The surface that the binder covers on this alpha/beta hydrolase from Actinomycetes combines strands bearing aromatic and aliphatic side chains, a stretch rich in acidic residues, and glycine-containing loops. The binder is a nanobody, and both chains are numbered sequentially, without an antibody numbering scheme. All structures and binding effects described here are computed, not measured.

Target sequence: MSWDVYIMRVPQDVEEVEDIPGGWEPPSLGMVGEVREVLVEQLPGIVFDNDGRGEYDGPGFRIGIPLPGNDSEEVEMVALFVHGGGDAAGAALAVTEALGARAIETGNGGWLTAETAAEAFNAWQTYRDRVVRGDEVTDTTEST

Starting nanobody: EVQLVESGGGLVQAGGSLRLSCVASGITKRMLLQAWYRQPPGNERDWVATIFPDSTLYADSVKGRFTVSRDNAKNTLYLQMNSLEPEDTATYYCWDLRNNIWGQGTLVTVSS

This is the structural model for those sequences.
Amino acid sequence: MSWDVYIMRVPQDVEEVEDIPGGWEPPSLGMVGEVREVLVEQLPGIVFDNDGRGEYDGPGFRIGIPLPGNDSEEVEMVALFVHGGGDAAGAALAVTEALGARAIETGNGGWLTAETAAEAFNAWQTYRDRVVRGDEVTDTTEST
Amino acid sequence: EVQLVESGGGLVQAGGSLRLSCVASGITKRMLLQAWYRQPPGNERDWVATIFPDSTLYADSVKGRFTVSRDNAKNTLYLQMNSLEPEDTATYYCWDLRNNIWGQGTLVTVSS
Repeated sequence: MSWDVYIMRVPQDVEEVEDIPGGWEPPSLGMVGEVREVLVEQLPGIVFDNDGRGEYDGPGFRIGIPLPGNDSEEVEMVALFVHGGGDAAGAALAVTEALGARAIETGNGGWLTAETAAEAFNAWQTYRDRVVRGDEVTDTTEST
Repeated sequence: EVQLVESGGGLVQAGGSLRLSCVASGITKRMLLQAWYRQPPGNERDWVATIFPDSTLYADSVKGRFTVSRDNAKNTLYLQMNSLEPEDTATYYCWDLRNNIWGQGTLVTVSS
């Protein structure tokens, strides 16, 4: 089970994720090559496969990052698929800020901010640990 | 309020195909980002595919076999599953980013 983080250039004046306009089209984050340079800088030691997908092994966590293989392709959204624990929320936030963007995380379904990131990741880890133990899960995530 | 309802699951033999649907109701805005997840029996929920206005993403295990699409006029998300393998056996869930809401799931069983 992964904690998923979706990074895109949503205007800062959009208060809640649900307020994103229905017809809004995300602007580019840049070309794949530019995004990859940001990832290399923020996640030292990240490895990319032949399809352009990144894999980062951090202290106590792993992040999968699908990207197109073609450096000249435009990117409108970067997704992070986080496994484990540690300071994965800090890593996700650093990438988000370096891309000049905002992020939405699947734990609480809200913005990933310096103020909320640790709590959101902790909530997801608690839910994951209940599922792994086989505990009854009456709700899927805090998002319901 | 927004609700998501998956359908199209069932029993299929390996190598077969299924098409899942996820119908959203109570929608007041055009859907932005939606995704499919699956939970194999006795295991944790795993990401399968994501659809965004100009892009789609797939987990490595399904790339080339599964296709996500949607019909915004019908508020319906689809997952076309081809070349099914026993490892694809799971309950499949749809998820909507804007509303942070999950469907109830539809069971897919792939027999060898």

Each design makes substitutions in the incumbent, the best nanobody so far.

Can you tell whether Leu32Val + Leu33Tyr + Pro53Ile + Asn100Asp compromises binding? In CDR1, Leu32 rests against target Ile20 and Trp24, and Leu33 against target Tyr6. Pro53 grazes target Pro26, while Asn100 hydrogen-bonds to the target's Asn108 backbone.

Predicted binding is severely compromised. No reliable pose emerges, so crowding of target Tyr6 by the larger tyrosine is only a possibility.

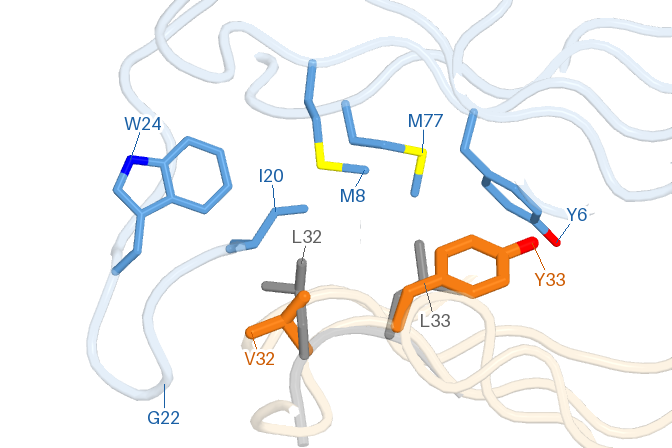
Leu32Val and Leu33Tyr are overlaid on the earlier pose, with old side chains gray, new ones orange, and target residues, including Tyr6, Ile20 and Trp24, blue. Dashes in these pictures mark polar contacts in a single prediction; only those that persist from model to model count as bonds in the text.

Could Arg30Pro + Asp54Thr + Arg98Asn + Asn100Lys boost affinity? Arg30 brushes target Gly22, and Asp54 sits near the like-charged target Glu76. In CDR3, Arg98 lies against target Glu18 and bonds to the Ile20 backbone, while Asn100 meets target Asn108 and Gly109.

No, predicted binding falls sharply. Thr54 reaches target Glu25, but the pose shifts and both CDR3 backbone hydrogen bonds disappear. Asn98 is probably too short to replace arginine.

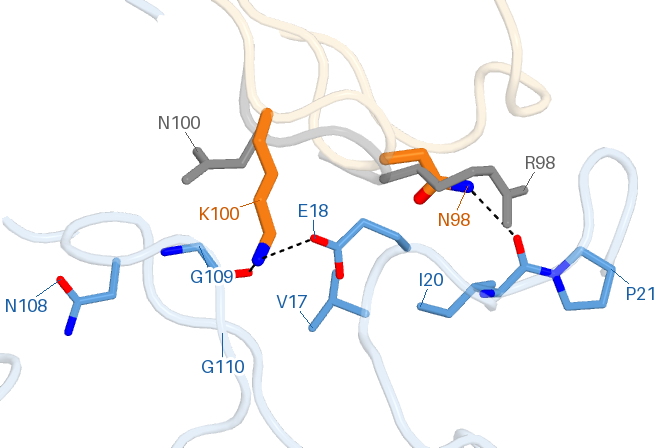
Arg98Asn and Asn100Lys appear with target Glu18, Ile20, Asn108 and Gly109.

What does Arg30Ser + Thr50Arg + Asp54Leu + Leu57Ile do to the strength of the complex? Arg30 and Asp54 neighbor target Gly22 and Glu76, respectively. In CDR2, Thr50 hydrogen-bonds to target Tyr6, and Leu57 leans on target Met77.

It greatly weakens the modelled complex, leaving no dependable pose. A long, charged arginine may not fit where threonine meets the target's ring.

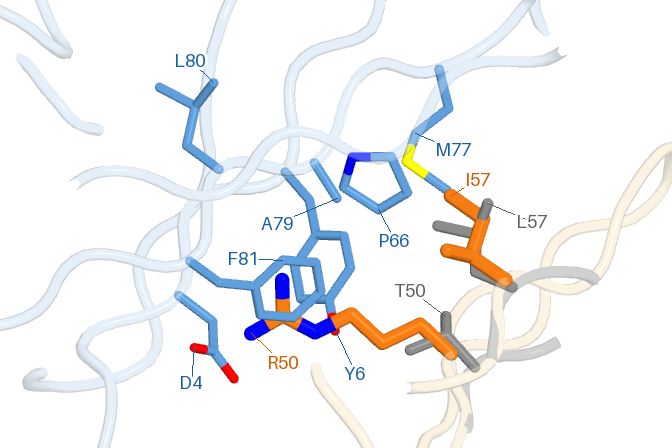
Thr50Arg and Leu57Ile are overlaid on the earlier pose near target Tyr6 and Met77.

What happens to binding with Asp54Thr + Ser55Val? Asp54 faces the negative charge of target Glu76, and Ser55 has no lasting contact.

Predicted binding goes down. Thr54 trades the repulsion for a hydrogen bond to target Glu76, which Val55 just brushes. These contacts look helpful and do not explain the loss.

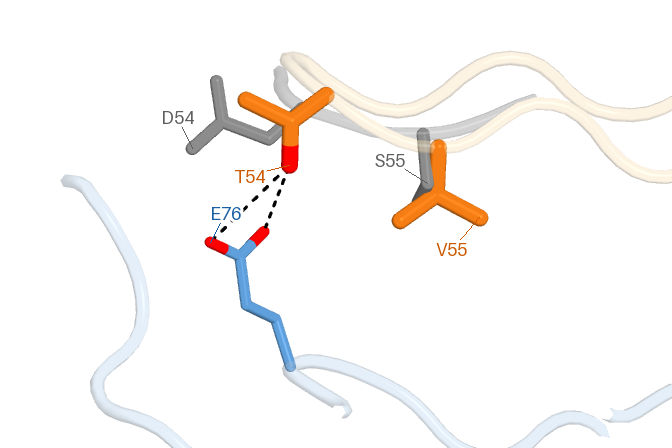
Asp54Thr and Ser55Val appear beside target Glu76.

Is Phe52Glu + Asp54Tyr + Leu57Tyr + Leu97Arg an improvement over the incumbent? Phe52 nestles among target Met8, Pro26, Glu76 and Met77. Asp54 is near target Glu76, Leu57 touches target Met77, and Leu97 covers target Tyr6 and Ile104.

No, it is predicted to be a large step backward, without a credible pose. Placing two charges against largely nonpolar surface is a plausible cause.

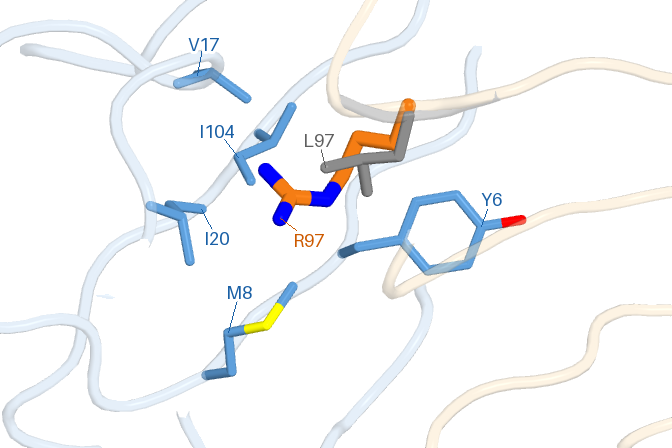
Leu97Arg is overlaid on the earlier pose near target Tyr6 and Ile104.

If we swap in Lys29Asn + Phe52Leu + Asp54Tyr + Trp95Phe, does the binder hold on any differently? Lys29 bonds to the target backbone at Glu18 and Asp19. Phe52 and Asp54 sit by target Met77 and Glu76, respectively, and Trp95 covers target Tyr6 and Thr106.

Yes, its predicted hold is far weaker, and its placement is uncertain. Shrinking two aromatic side chains may remove needed packing.

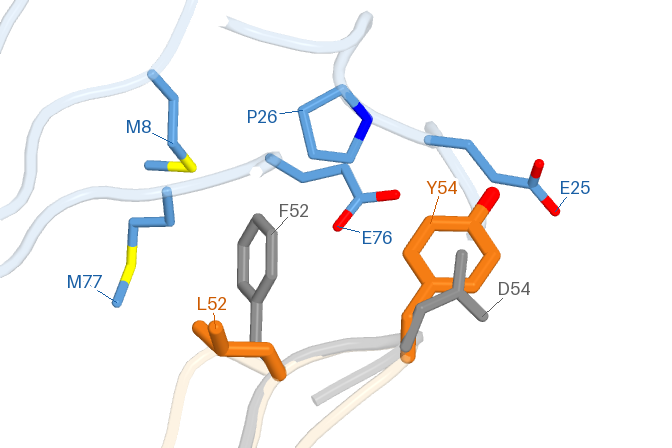
Phe52Leu and Asp54Tyr appear with target Met8, Pro26, Glu76 and Met77.

Does Ser55Val + Leu97Asn compromise binding? Ser55 has no steady partner, whereas Leu97 lies against target Tyr6 and Ile104.

Yes, predicted binding suffers badly. In a shifted pose, Val55 gains target Pro26 and Met77, but Asn97 makes only glancing contacts and binder Lys29 loses its bond to target Glu18. Here asparagine seems to surrender packing without finding a hydrogen bond.

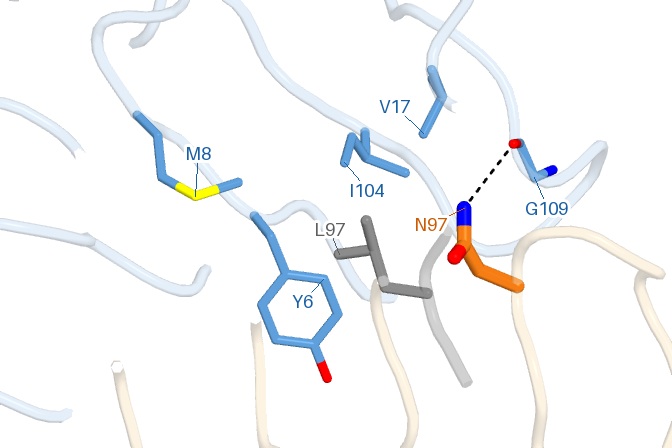
Leu97Asn appears with target Tyr6, Val17, Ile104 and Gly109.

Could Met31Gln + Pro53Gln + Ser55Val + Asn100Gln raise affinity? Met31 and Ser55 lack stable contacts, Pro53 grazes target Pro26, and Asn100 bonds to the target's Asn108 backbone.

Yes, predicted binding rises, and this design becomes the incumbent. Gln53 and Gln100 bond to the target backbone at Pro21 and Thr106, respectively, Val55 meets target Pro26 and Met77, and Gln31 stays unengaged. The pose shifts, and binder Arg30 gains a bond to the target's Ile20 backbone. Glutamine's reach and valine's nonpolar surface may both help, though no substitution can be credited alone.

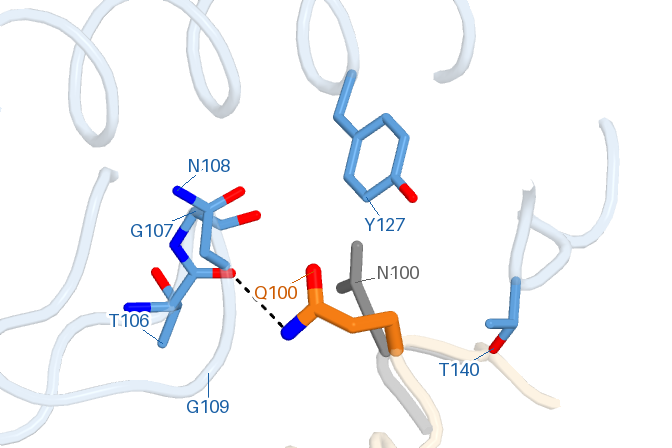
Asn100Gln appears near target Thr106 and Asn108, with the old binder overlaid on the new pose.

What does Asp54Thr + Leu97Asn do to the strength of the complex? Asp54 now lies near the like-charged target Glu25, and Leu97 touches target Ile104, Thr106 and Gly109.

It strengthens the modelled complex, and both substitutions are carried forward. Thr54 removes the repulsion, Asn97 bonds to the target's Glu105 backbone, and binder Arg98 gains a salt bridge to target Glu16. Both substitutions featured in earlier losses, so their value probably depends on the pose, which now offers asparagine a partner.

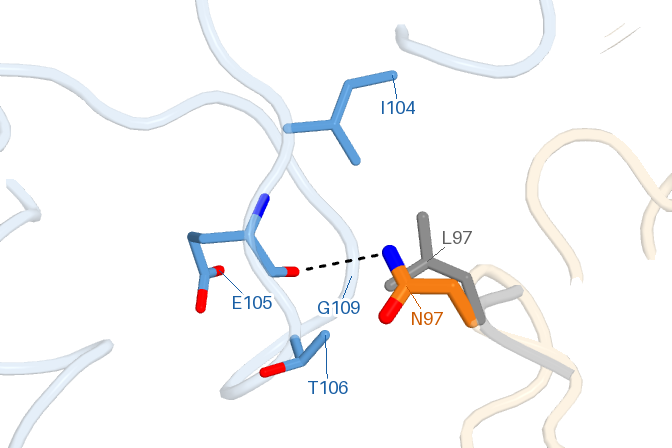
Leu97Asn appears with target Ile104, Glu105 and Thr106.

What happens to binding with Arg30Gly + Leu32Phe + Leu33Asn + Val55Pro? Arg30 bonds to the target backbone at Glu18 and Ile20. Leu32 touches target Val17 and Glu18, Leu33 target Tyr6, and Val55 target Pro26, Glu76 and Met77.

Predicted binding drops steeply. The pose moves, Gly30 and Asn33 disengage, Phe32 meets target Ile20, and Pro55 keeps only target Met77. CDR1 has probably lost its anchors.

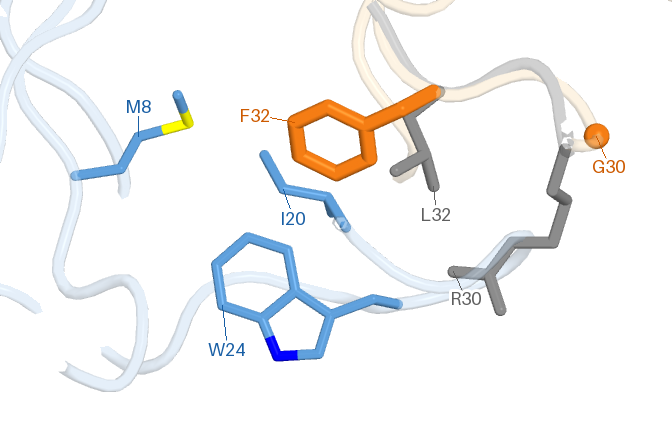
Arg30Gly and Leu32Phe appear near target Ile20 and Trp24, with the old binder overlaid on the new pose.

Is Trp95Asn + Gln100Asn an improvement over the incumbent? Trp95 only skims target Thr106, while Gln100 bonds to that residue's backbone and rests on target Asn108.

No, the prediction is much worse. Neither new asparagine holds a contact, and binder Asn97 loses its bond to target Glu105. Position 100 may need glutamine's length in this pose, and tryptophan may support the shape of CDR3.

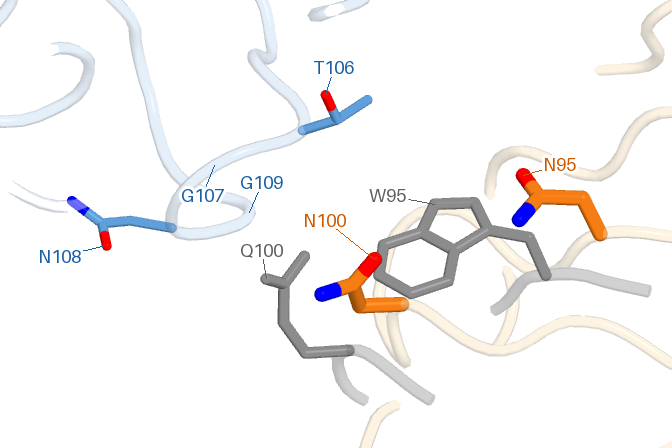
Trp95Asn and Gln100Asn appear with target Thr106 and Asn108.

With Arg30Thr + Thr50Gly + Phe52Tyr + Arg98Gly, does the binder hold on any differently? Arg30 bonds to target Glu18 and Ile20, and Thr50 to target Tyr6. Phe52 sits against target Met8, Ile20 and Trp24, while Arg98 forms salt bridges with target Glu16 and Glu18.

Yes, it is predicted to lose much of its hold, and no trustworthy pose remains. Removing several hydrogen-bonding groups while adding flexible glycines could account for this.

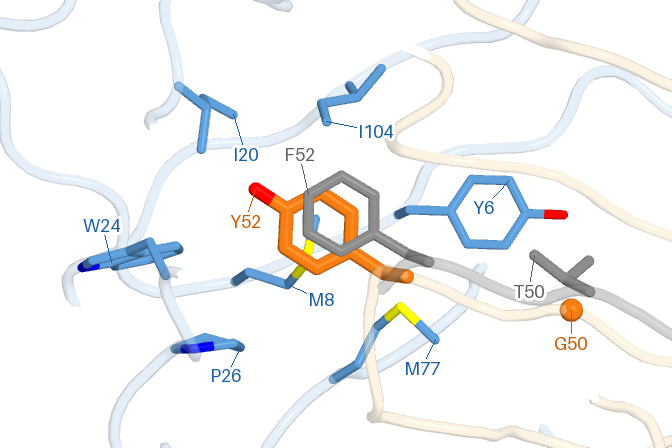
Thr50Gly and Phe52Tyr appear with target Tyr6, Met8, Ile20 and Trp24.

Would you expect Leu33Phe + Leu57Asn to compromise binding? Both leucines contact target Tyr6, and Leu57 also touches target Met77.

Predicted binding is heavily compromised. Phe33 adds contact with target Ile104 and Asn57 bonds to the target's Met77 backbone, but binder Asn97 loses target Glu105 and Thr106. The bulkier ring may displace CDR3, outweighing the local gains.

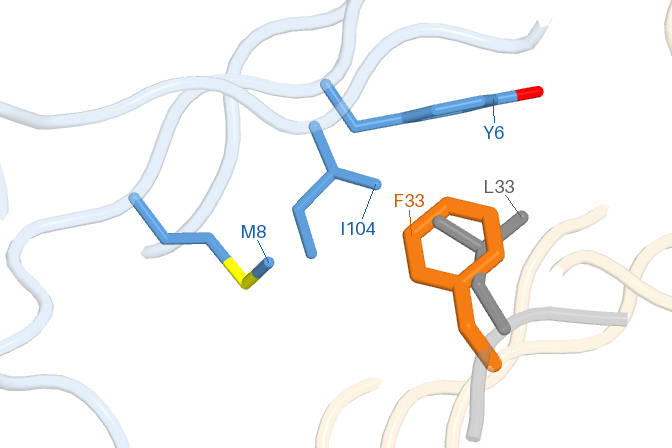
Leu33Phe appears with target Tyr6, Met8 and Ile104.

Could Leu32Asp + Leu33Phe + Phe52Met + Asn97Ser boost affinity? Leu32 touches target Val17 and Glu18, Leu33 target Tyr6, and Phe52 target Met8, Ile20 and Trp24. Asn97 bonds to the target's Glu105 backbone.

No, computed binding is greatly reduced. Phe33 and Met52 still find nonpolar partners, but Asp32 and Ser97 hardly engage, and binder Arg30 and Gln53 lose bonds to the target backbone as the pose shifts. The target's acidic stretch may repel Asp32.

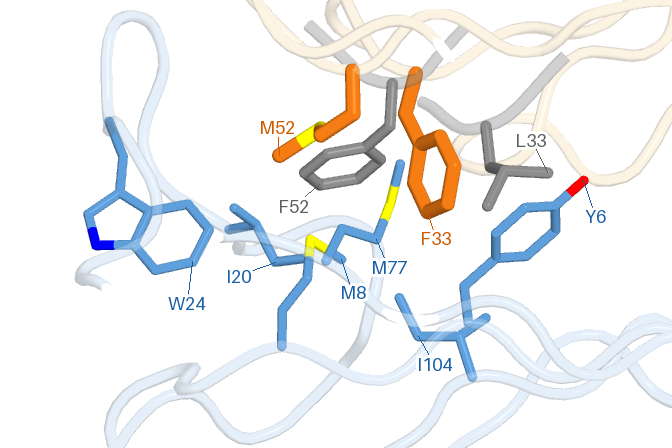
Leu33Phe and Phe52Met appear with target Tyr6, Met8, Trp24 and Ile104.

What does Gln53Arg + Arg98Tyr do to the strength of the complex? Gln53 bonds to the target backbone at Pro21 and Trp24. Arg98 pairs with target Glu16 and Glu18, touches Val17 and bonds to the Gly109 backbone.

Nothing notable is predicted, so the incumbent stays. Binder Arg53 preserves both backbone bonds, Tyr98 rests on target Val17 and hydrogen-bonds to Glu18, and binder Thr54 gains bonds to target Glu25. These contacts may offset the lost salt bridges.

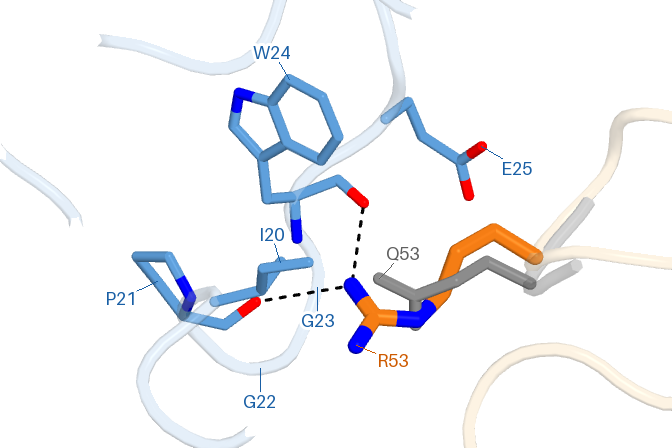
Gln53Arg appears with target Pro21, Trp24 and Glu25.

What happens to binding with Arg30Pro + Phe52Leu + Asn97Pro + Gln100Leu? Arg30, Asn97 and Gln100 all hydrogen-bond to the target backbone, and Phe52 covers target Met8, Ile20 and Trp24.

Predicted binding goes far down. The pose changes, and Leu52 contacts only target Met8 and Met77. Proline and leucine side chains cannot supply the lost hydrogen bonds, which probably contributes.

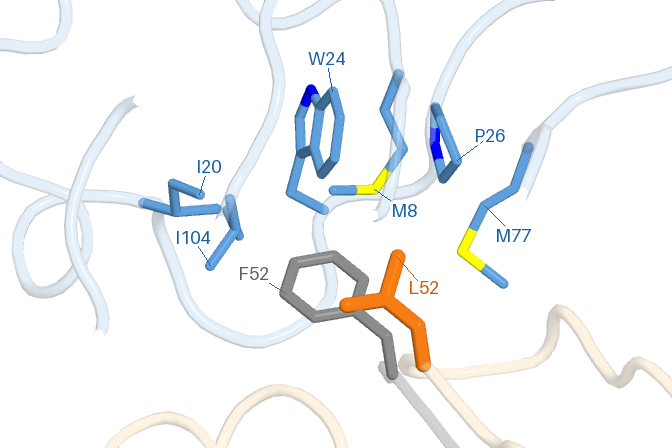
Phe52Leu appears with target Met8, Ile20, Trp24 and Met77.

Is Asn97Lys + Arg98Glu an improvement over the incumbent? Asn97 bonds to the target's Glu105 backbone, and Arg98 pairs with target Glu16 and Glu18.

No, it is a large predicted setback. Lys97 finds target Ile104 and the Gly109 backbone, but Glu98 merely grazes target Val17. Reversing the charge beside two target glutamates likely turns attraction into repulsion.

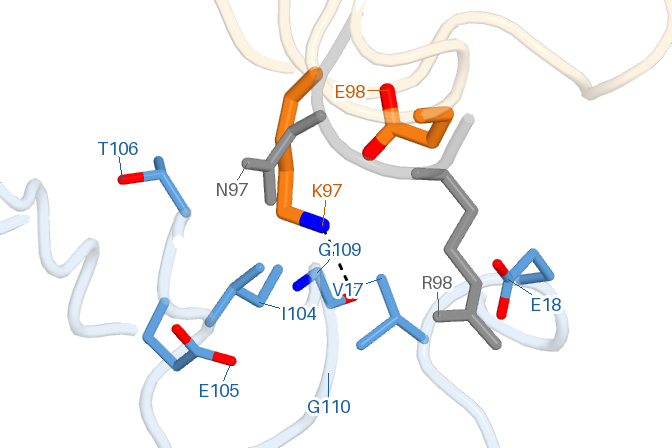
Asn97Lys and Arg98Glu appear with target Val17, Glu18, Glu105 and Gly109.

The best design overall carries Met31Gln + Pro53Gln + Asp54Thr + Ser55Val + Leu97Asn + Asn100Gln. It has a confidently modelled interface and is predicted to bind far better than the starting nanobody.

Final sequence: EVQLVESGGGLVQAGGSLRLSCVASGITKRQLLQAWYRQPPGNERDWVATIFQTVTLYADSVKGRFTVSRDNAKNTLYLQMNSLEPEDTATYYCWDNRNQIWGQGTLVTVSS

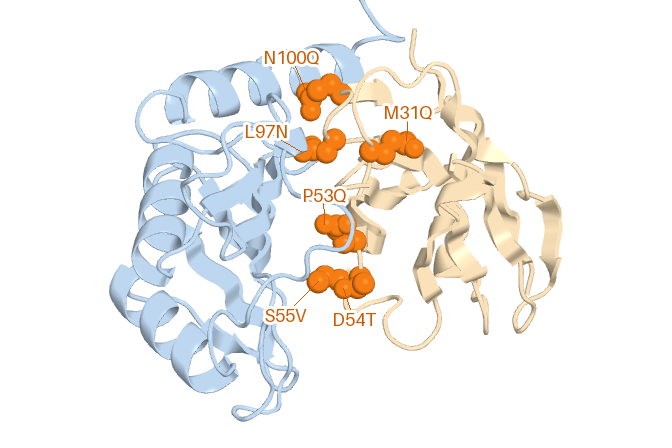
The final complex shows the target in pale blue and the binder in pale orange, with side chains that differ from the start as orange spheres.

The predictions favor a binder with a largely nonpolar center: Leu33, Thr50 and Leu57 around target Tyr6, Phe52 against target Met8, Ile20 and Trp24, Leu32 on target Val17, and Val55 on target Pro26 and Met77. The framework extends this surface, with Tyr37 meeting target Asp4, Trp47 target Phe81, and Trp102 target Tyr127.

Around that center, they favor polar side chains that reach the target backbone: Arg30, glutamine or arginine at 53, Asn97 and Gln100. Near the target's acidic residues, a neutral threonine suits position 54 in the final pose, and position 98 suits arginine, with tyrosine tolerated alongside Gln53Arg.

They disfavor acids at binder positions 32 and 98, charges or altered bulk in the center, and substitutions that give up backbone hydrogen bonds without replacing them. These preferences are inferred from combined substitutions, and a side chain that suits one pose may not suit another.